# An antibody Fv against an acidic face of a DUF4286 protein

The surface this antibody covers is an acidic helical stretch and its neighbouring loops on a DUF4286 family protein from Steroidobacteraceae.

Target sequence: MSEQKYFYIVLSNAAEGCDDEFNDWYTNQHVVDVLKVDGVIAAQRFRLAPEQRRDPPFPYRYLTIYEVMAGAARHVMDTLRRDSGSLVMPVSDTFQRDHIALVFDPITPRRVASDVRGAA

Starting Fv: VH: QVQLQESGPGLVKPSETLSLTCTVSGYSISSYGVWGWIRQPPGKGLEWIGSIDHSGKTKYNPSLKTRVTISVDTSKNQFSLKLSSVTAADTAVYYCARGRRFRREFSGELGIRVAIWGQGTMVTVSS VL: QSALTQPPSASGSPGQSVTISCTGTSSDVGSYDYVSWYQQHPGKAPKLMIYEVSKRPSGVPDRFSGSKSGNTASLTVSGLQAEDEADYYCSSYADSDNLVFGGGTKLTVL

Predicted starting complex, target first:
Amino acid sequence: MSEQKYFYIVLSNAAEGCDDEFNDWYTNQHVVDVLKVDGVIAAQRFRLAPEQRRDPPFPYRYLTIYEVMAGAARHVMDTLRRDSGSLVMPVSDTFQRDHIALVFDPITPRRVASDVRGAA
Amino acid sequence: QVQLQESGPGLVKPSETLSLTCTVSGYSISSYGVWGWIRQPPGKGLEWIGSIDHSGKTKYNPSLKTRVTISVDTSKNQFSLKLSSVTAADTAVYYCARGRRFRREFSGELGIRVAIWGQGTMVTVSS
Amino acid sequence: QSALTQPPSASGSPGQSVTISCTGTSSDVGSYDYVSWYQQHPGKAPKLMIYEVSKRPSGVPDRFSGSKSGNTASLTVSGLQAEDEADYYCSSYADSDNLVFGGGTKLTVL
Repeated sequence: MSEQKYFYIVLSNAAEGCDDEFNDWYTNQHVVDVLKVDGVIAAQRFRLAPEQRRDPPFPYRYLTIYEVMAGAARHVMDTLRRDSGSLVMPVSDTFQRDHIALVFDPITPRRVASDVRGAA
Repeated sequence: QVQLQESGPGLVKPSETLSLTCTVSGYSISSYGVWGWIRQPPGKGLEWIGSIDHSGKTKYNPSLKTRVTISVDTSKNQFSLKLSSVTAADTAVYYCARGRRFRREFSGELGIRVAIWGQGTMVTVSS
Repeated sequence: QSALTQPPSASGSPGQSVTISCTGTSSDVGSYDYVSWYQQHPGKAPKLMIYEVSKRPSGVPDRFSGSKSGNTASLTVSGLQAEDEADYYCSSYADSDNLVFGGGTKLTVL
């Protein structure tokens, strides 16, 4: 039986003038360190797109989404609380302190447009 | 705040090895980063010597590479310069430095700039 | 290995503009937008004034500006002030995690 997965969301910014270093650290070191934690399934990084529904300001330029096994979510969160910023999971000083990190559990199945377009 | 401080002997005899240490405070040297050495002979310009990154990878100025070793001591949060077989031409102020990496979308090569400079230490090569 | 070429000196009166050039090759200045400029007062470490050709760090006055055309980068100091009297160095790409400096320009405020 496969377990349901949770989504761990991090919205963040880079220090002034440091986006390239921030992205290099985040993509090539930090994501890898988090993926090594038991219970982390997958990760993907995103940049704020130019197409937005609302007007500026937009407080965050970067998003990371981690998929986490629901049965391991507590373990993953405890591990990140302990290890993030330590010698085992170093954090670059290009990572701005003002960031959002939240875990979400899904409350619906994944829905696709084809499920609704053919129902009429 | 990240701060850098050079230390080492101010006088080195010709043909010996110049040895300097940079102590980093306010940031772990084992975290992501690039750490470098720059020198400036009296009344002359700046010369990049080389760098070491958090993974231990070094890059040296080709004109000096046969004589230069840069290393890291993570337990002391320090990085070091050794320059062998010195002559009077190696008399200079030596700066340790923190580099910042960047890559423009149309470039495949990582650039660096010097973000933080140490205070500098004068090293004289004399008999 | 190859140094970037700067004029050894430049001068201007207070309130005027001065431009300092930094000439490299197509393989450093020409191919990359990696030029930085540093200001150095006597007896002090250099300070970053411009990076990525034309960007200013926070705290650097907007009267300092940078540009590039072909293999030559330029630093322009407008509204020249007495405290702008210093040595100015450019730097550009030499190799990954490696850079090359210009020879320096002594700016005198008359």

Numbering runs sequentially along each chain, without an antibody scheme. The target's helix presents Asp20, Glu21, Asp24 and Trp25, while one loop carries Glu16 to Cys18 and another runs from Gly85 to Thr94. Every structure and effect described here is computed, and none is measured.

## The heavy-chain loops and the light-chain edge

Step 1 changes heavy-chain serine 31 to aspartate and light-chain serine 58 to glycine. The first grazes target Pro90 and Val91; the second hydrogen-bonds to target Glu16. The predicted outcome for engagement is a loss. No reliable pose emerges, though extra negative charge may suit this acidic surface poorly. The starting Fv remains the working design until a variant beats it.

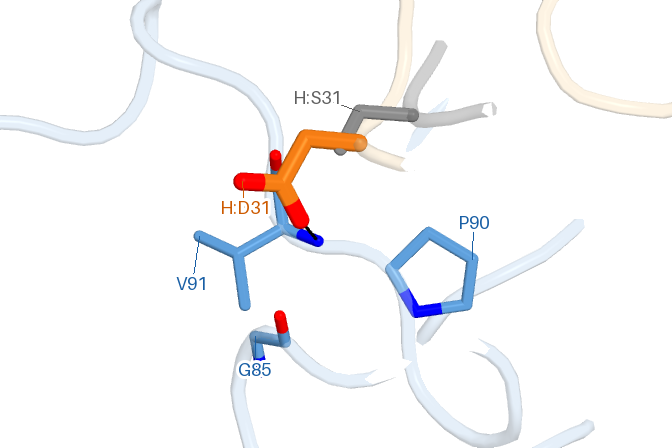
Heavy-chain serine 31 to aspartate, with the old side chain gray, the new one orange, and target Gly85, Pro90 and Val91 blue. Dashes in these pictures mark polar contacts in a single prediction; the text counts only contacts that most of the models share.

Step 2 changes heavy-chain tyrosine 27 to lysine, heavy-chain arginine 104 to glutamate and light-chain serine 58 to alanine. On the target, these respectively rest against Asp93, brush Asp20 and bond to Glu16. The computed binding call is a loss. The new contacts are uncertain, but the glutamate might repel target Asp20.

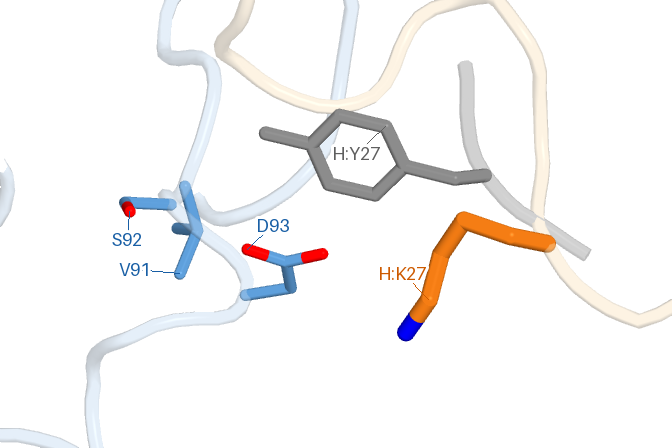
Heavy-chain tyrosine 27 to lysine, beside target Val91, Ser92 and Asp93.

Step 3 changes heavy-chain serine 28 to leucine and arginine 100 to proline. The serine grazes target Leu87; the arginine lies against target Cys18 and forms salt bridges with Glu21 and Asp93. The modelled grip is looser than before. The pose is unresolved, but proline cannot form those bridges and may distort the loop.

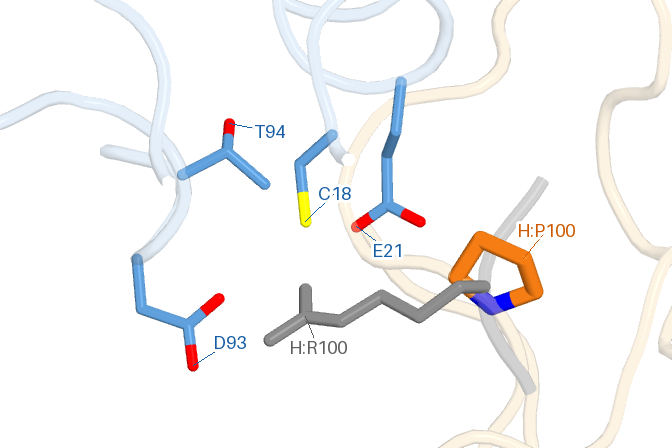
Heavy-chain arginine 100 to proline, overlaid on the earlier pose, with target Cys18, Glu21 and Asp93.

Step 4 changes heavy-chain tyrosine 32 to glutamate and arginine 101 to lysine. The tyrosine sits against target Glu21, Asp24 and Trp25, hydrogen-bonding to Asp24, while the arginine's backbone bonds to Glu21. Modelled in complex, the variant seems a weaker binder. Its placement is unclear; putting an acid among acids is a plausible cost.

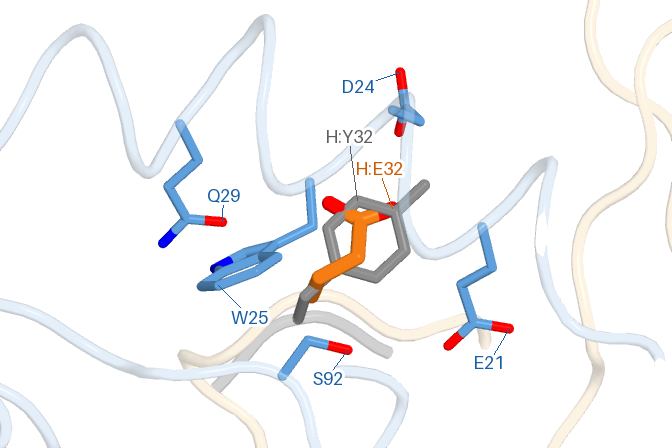
Heavy-chain tyrosine 32 to glutamate, beside target Glu21, Asp24 and Trp25.

Step 5 changes heavy-chain arginine 100 to tyrosine, light-chain tyrosine 51 to phenylalanine and light-chain serine 58 to glycine. These respectively bridge target Glu21 and Asp93, cover Gly17 and bond to Glu16. Versus the working design, this is predicted to be the weaker binder. No dependable pose explains it, though losing the arginine's charge is again a suspect.

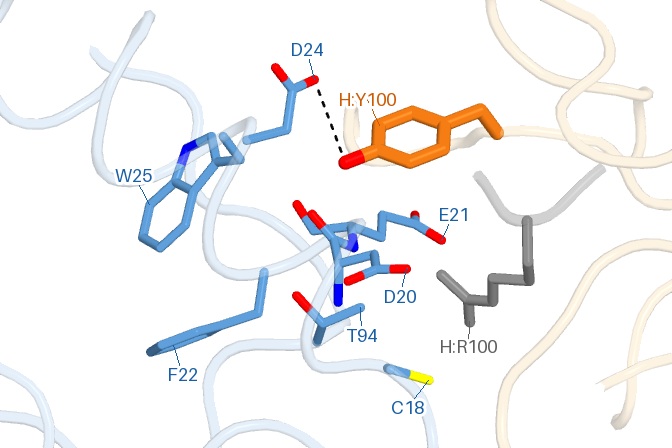
Heavy-chain arginine 100 to tyrosine, near target Cys18, Asp20 and Glu21.

Step 6 changes heavy-chain tyrosine 32 to asparagine, heavy-chain phenylalanine 102 to leucine and light-chain glutamate 52 to asparagine. Both rings lie on the target helix, the phenylalanine at Asp20, and the glutamate skims target Gly17. The expected result is poorer engagement. The geometry is uncertain, but smaller side chains may cover the helix less well.

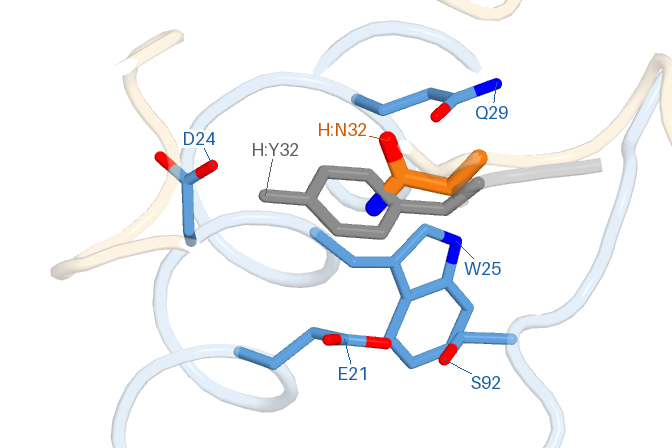
Heavy-chain tyrosine 32 to asparagine, overlaid on the earlier pose, with target Glu21, Asp24 and Trp25.

## CDR-H1 and the target's loops

Step 7 changes heavy-chain tyrosine 27 to asparagine and light-chain serine 58 to tyrosine, residues that meet target Asp93 and Glu16 respectively. The binding prediction is a loss. Without a trustworthy pose, neither edit can be singled out.

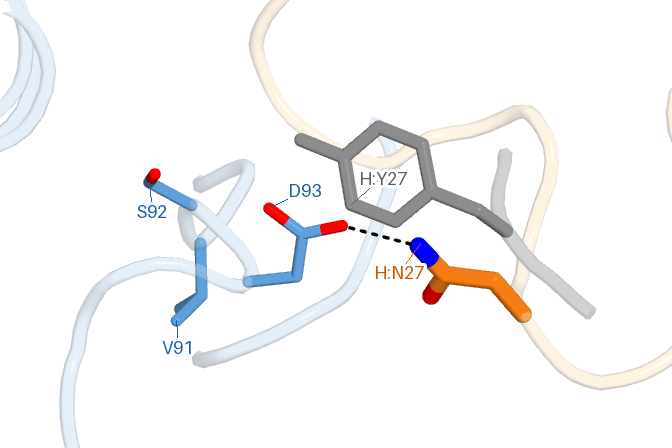
Heavy-chain tyrosine 27 to asparagine, beside target Val91, Ser92 and Asp93.

Step 8 changes heavy-chain tyrosine 27 to serine, light-chain tyrosine 51 to arginine and light-chain serine 58 to tyrosine. Their target partners are Asp93, Gly17 and Glu16. The computed grip is looser. New contacts cannot be assigned, though lost ring packing on both target loops could contribute.

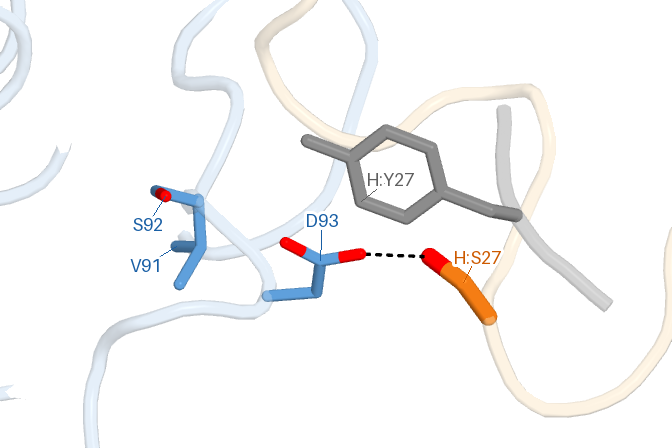
Heavy-chain tyrosine 27 to serine, beside target Val91, Ser92 and Asp93.

Step 9 changes heavy-chain serine 28 to isoleucine, heavy-chain tyrosine 32 to alanine and light-chain serine 58 to asparagine. These graze target Leu87, cover the helix and bond to target Glu16. In the modelled complex, the variant appears to bind more weakly. The pose is unsettled; alanine may leave a gap over the helix.

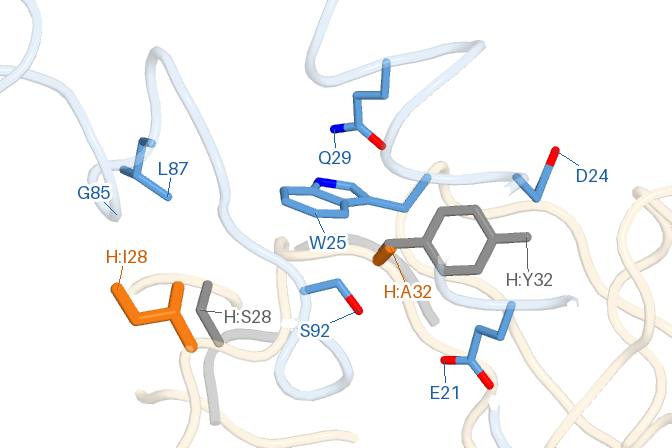
Heavy-chain tyrosine 32 to alanine and serine 28 to isoleucine, with target Asp24, Trp25 and Leu87.

Step 10 changes heavy-chain serine 28 to phenylalanine and leucine 110 to tryptophan. The serine only brushes target Leu87, and the leucine has no consistent partner. Against the working design, this is predicted to be a far stronger binder, and both edits carry forward.

Heavy-chain Phe28 now rests on target Ser86 and Leu87, and heavy-chain Trp110 on target Asp20 and Asp24. Heavy-chain Arg101 gains packing against target Glu21, while heavy-chain Arg98 loses its salt bridge to that residue. The large rings probably reach surface that the smaller side chains miss, although their contributions cannot be separated.

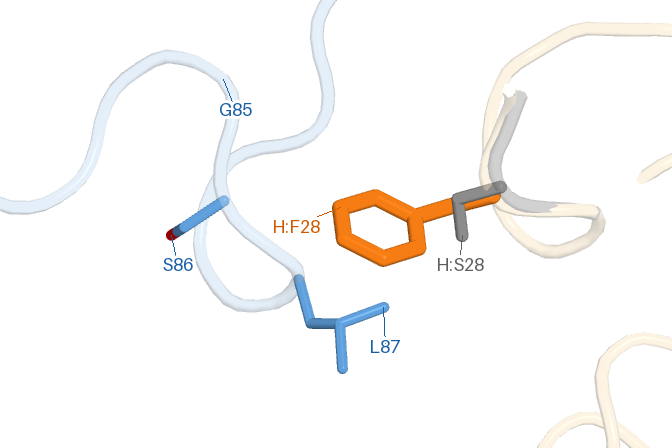
Heavy-chain serine 28 to phenylalanine, beside target Gly85, Ser86 and Leu87.

## Around target Glu21 and Asp93

Step 11 changes heavy-chain arginine 98 to phenylalanine, heavy-chain arginine 101 to tyrosine and light-chain serine 58 to asparagine. These pair with target Asp93, Glu21 and Glu16 respectively. The predicted outcome for engagement is a large loss. No pose is convincing, but removing the salt bridge to target Asp93 may matter.

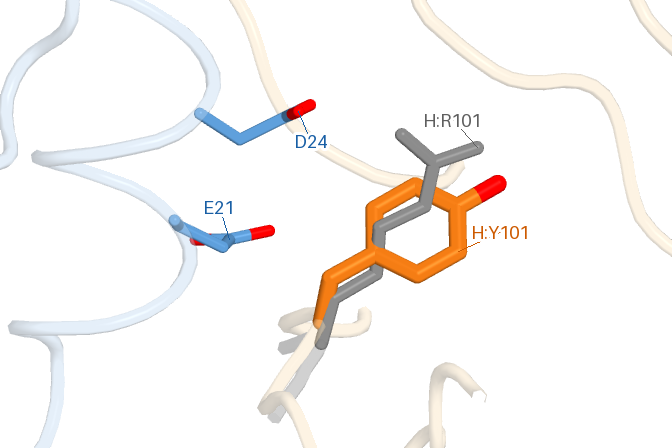
Heavy-chain arginine 101 to tyrosine, overlaid on the earlier pose, with target Glu21 and Asp24.

Step 12 changes heavy-chain phenylalanine 28 to tryptophan, heavy-chain arginine 98 to phenylalanine and light-chain tyrosine 51 to phenylalanine. The first covers target Ser86 and Leu87, the second bridges to Asp93, and the third lies on Gly17. The computed call is a large loss of binding. Contacts are unresolved, and the recurring arginine edit is suggestive but never isolated.

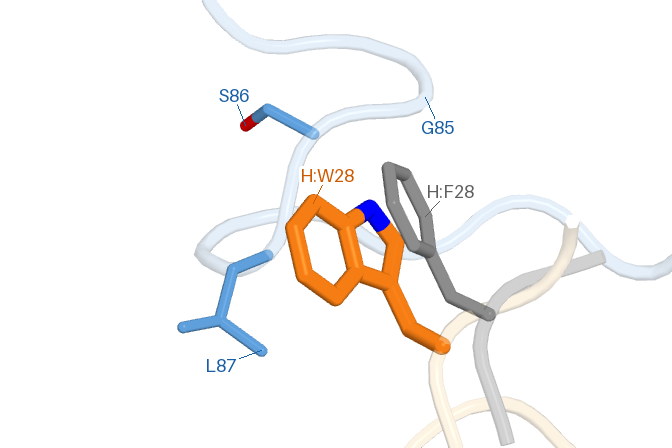
Heavy-chain phenylalanine 28 to tryptophan, beside target Gly85, Ser86 and Leu87.

Step 13 changes heavy-chain tyrosine 27 to phenylalanine, heavy-chain tyrosine 32 to isoleucine and light-chain tyrosine 51 to asparagine. The first rests on target Asp93 and bonds to its backbone, the second covers the helix and bonds to Asp24, and the third meets Gly17. The modelled grip is far looser. Placement is doubtful, but missing hydroxyls and lost ring packing could both contribute.

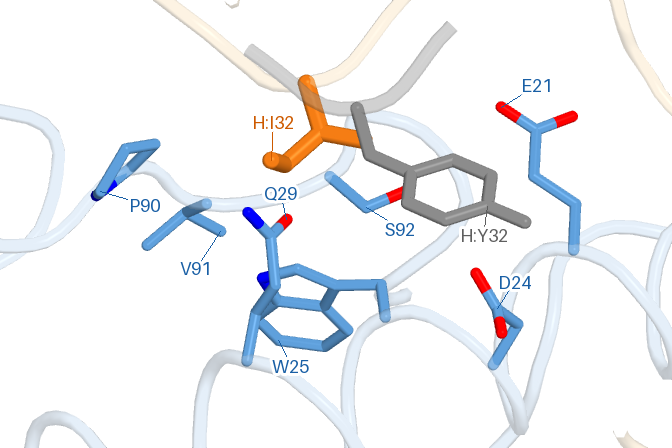
Heavy-chain tyrosine 32 to isoleucine, beside target Glu21, Asp24 and Trp25.

Step 14 changes heavy-chain tyrosine 32 to lysine and arginine 101 to tyrosine. Both touch target Glu21, and the old tyrosine also meets Asp24 and Trp25. Modelled with the target, the variant seems a much weaker binder. There is no clear pose to interpret, but positive charge may be no substitute for the ring.

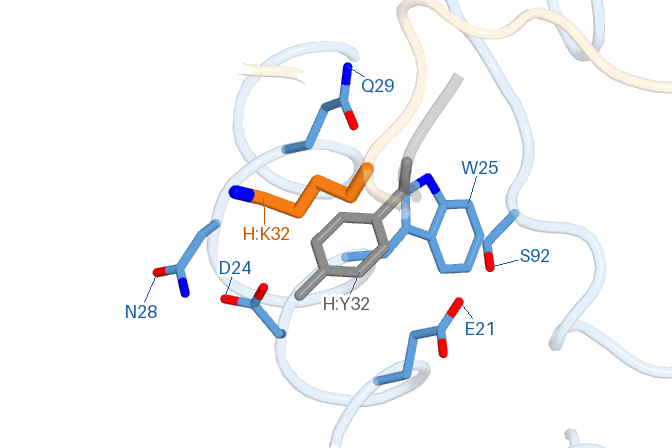
Heavy-chain tyrosine 32 to lysine, beside target Glu21, Asp24 and Trp25.

## CDR-H3 along the helix

Step 15 changes heavy-chain arginine 103 to lysine, heavy-chain arginine 104 to leucine and light-chain valine 53 to aspartate. The first bonds through its backbone to target Asp20 and forms a salt bridge with Asp24; the others make no lasting contact. Compared with the working design, this is expected to be the stronger binder, and all three edits carry forward.

Heavy-chain Lys103 keeps the backbone bond and trades the bridge for packing against target Asp20. Heavy-chain Arg98 regains its bridge to target Glu21. The other edited residues still lack steady partners, so the contacts explain little, though the loop may settle differently.

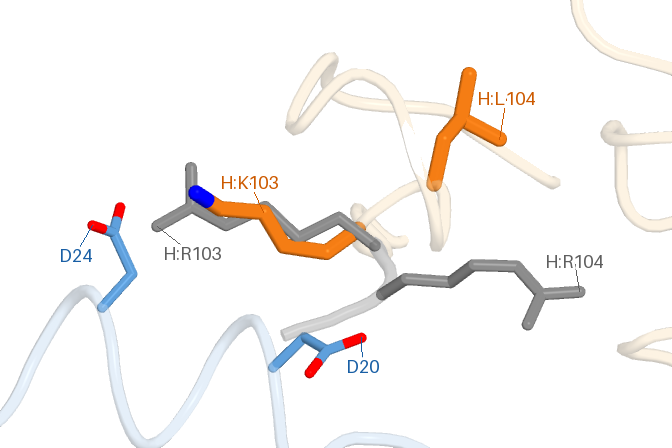
Heavy-chain arginine 103 to lysine and arginine 104 to leucine, with target Asp20 and Asp24.

Step 16 changes heavy-chain phenylalanine 102 to tryptophan, heavy-chain tryptophan 110 to leucine and light-chain asparagine 98 to aspartate. The first grazes target Asp20, the second covers Asp20 and Asp24, and the third has no regular partner. The predicted result for engagement is a large loss.

Heavy-chain Leu110 keeps only target Asp24, while contacts at the other edited positions are unchanged. Heavy-chain Tyr27 loses its bond to the target Asp93 backbone, and heavy-chain Arg100 its packing against target Glu21. Reduced helix coverage is a likely contributor, though it is not tested alone.

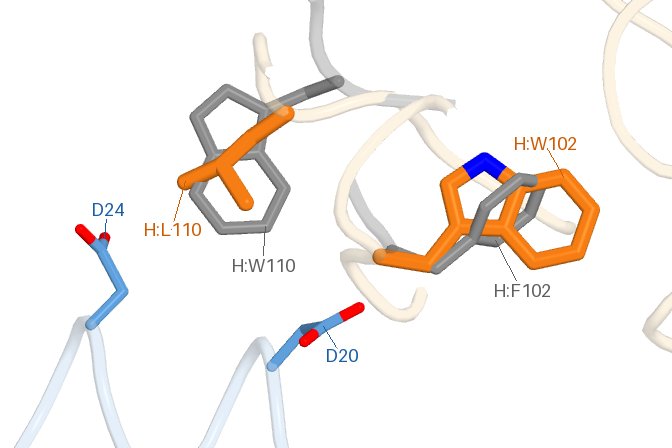
Heavy-chain tryptophan 110 to leucine and phenylalanine 102 to tryptophan, with target Asp20 and Asp24.

Step 17 changes heavy-chain tyrosine 27 to asparagine and glycine 99 to arginine. The tyrosine lies against target Ser92 and Asp93, bonding to the latter's backbone, and the glycine skims target Glu21. The computed binding call is a large loss.

Heavy-chain Asn27 bonds to the target Val91 backbone instead and loses the packing, while heavy-chain Arg99 still only skims target Glu21. A replacement hydrogen bond apparently cannot make up for the ring, though replacing a flexible glycine may also cost something.

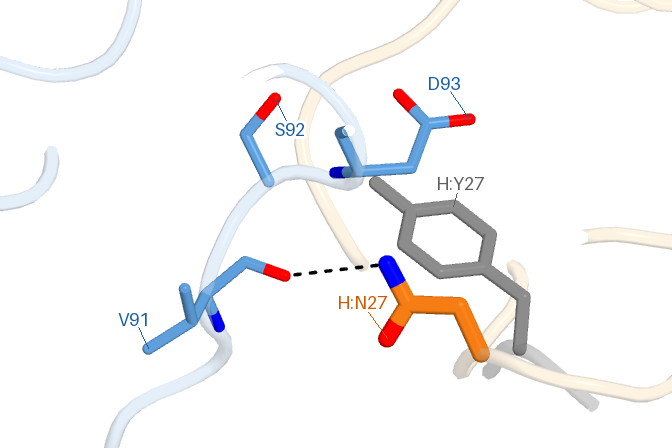
Heavy-chain tyrosine 27 to asparagine, with target Val91, Ser92 and Asp93.

## The whole interface

The best design comes from step 15 and carries heavy-chain Phe28, Lys103, Leu104 and Trp110 with light-chain Asp53. It is predicted to bind far better than the starting Fv, with moderate confidence in the modelled interface.

Final Fv: VH: QVQLQESGPGLVKPSETLSLTCTVSGYFISSYGVWGWIRQPPGKGLEWIGSIDHSGKTKYNPSLKTRVTISVDTSKNQFSLKLSSVTAADTAVYYCARGRRFKLEFSGEWGIRVAIWGQGTMVTVSS VL: QSALTQPPSASGSPGQSVTISCTGTSSDVGSYDYVSWYQQHPGKAPKLMIYEDSKRPSGVPDRFSGSKSGNTASLTVSGLQAEDEADYYCSSYADSDNLVFGGGTKLTVL

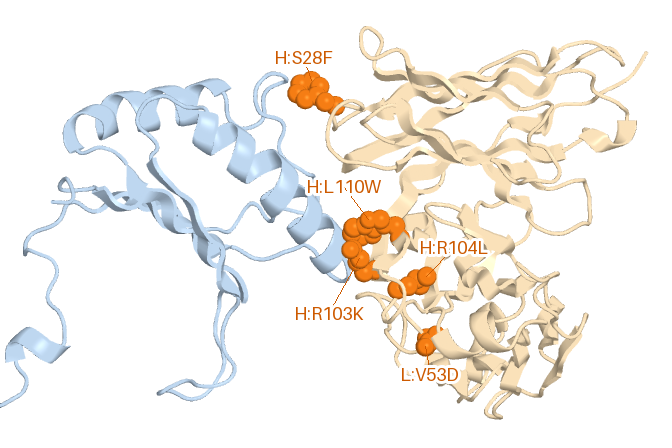
The final complex, with the target pale blue, the binder pale orange and side chains that differ from the start as orange spheres.

The predictions favor positive charge surrounded by aromatic packing. Heavy-chain Arg98 and Arg100 pair with target Glu21 and Asp93. Heavy-chain Tyr32 and Trp110 cover the helix, while heavy-chain Tyr27 and Phe28 cover the longer target loop, with the tyrosines adding hydrogen bonds. The backbones of heavy-chain Arg101 and Lys103 bond to the helix's acids. At the edge, heavy-chain Arg113 and light-chain Tyr51 meet target Gly17, and the small, polar light-chain Ser58 bonds to target Glu16.

The predictions disfavor removing the bridging arginines, swapping those rings for non-aromatic side chains, replacing light-chain Ser58, or adding acids directly against the acidic face. Because every step combines edits, the support for this overall pattern is firmer than for any single position.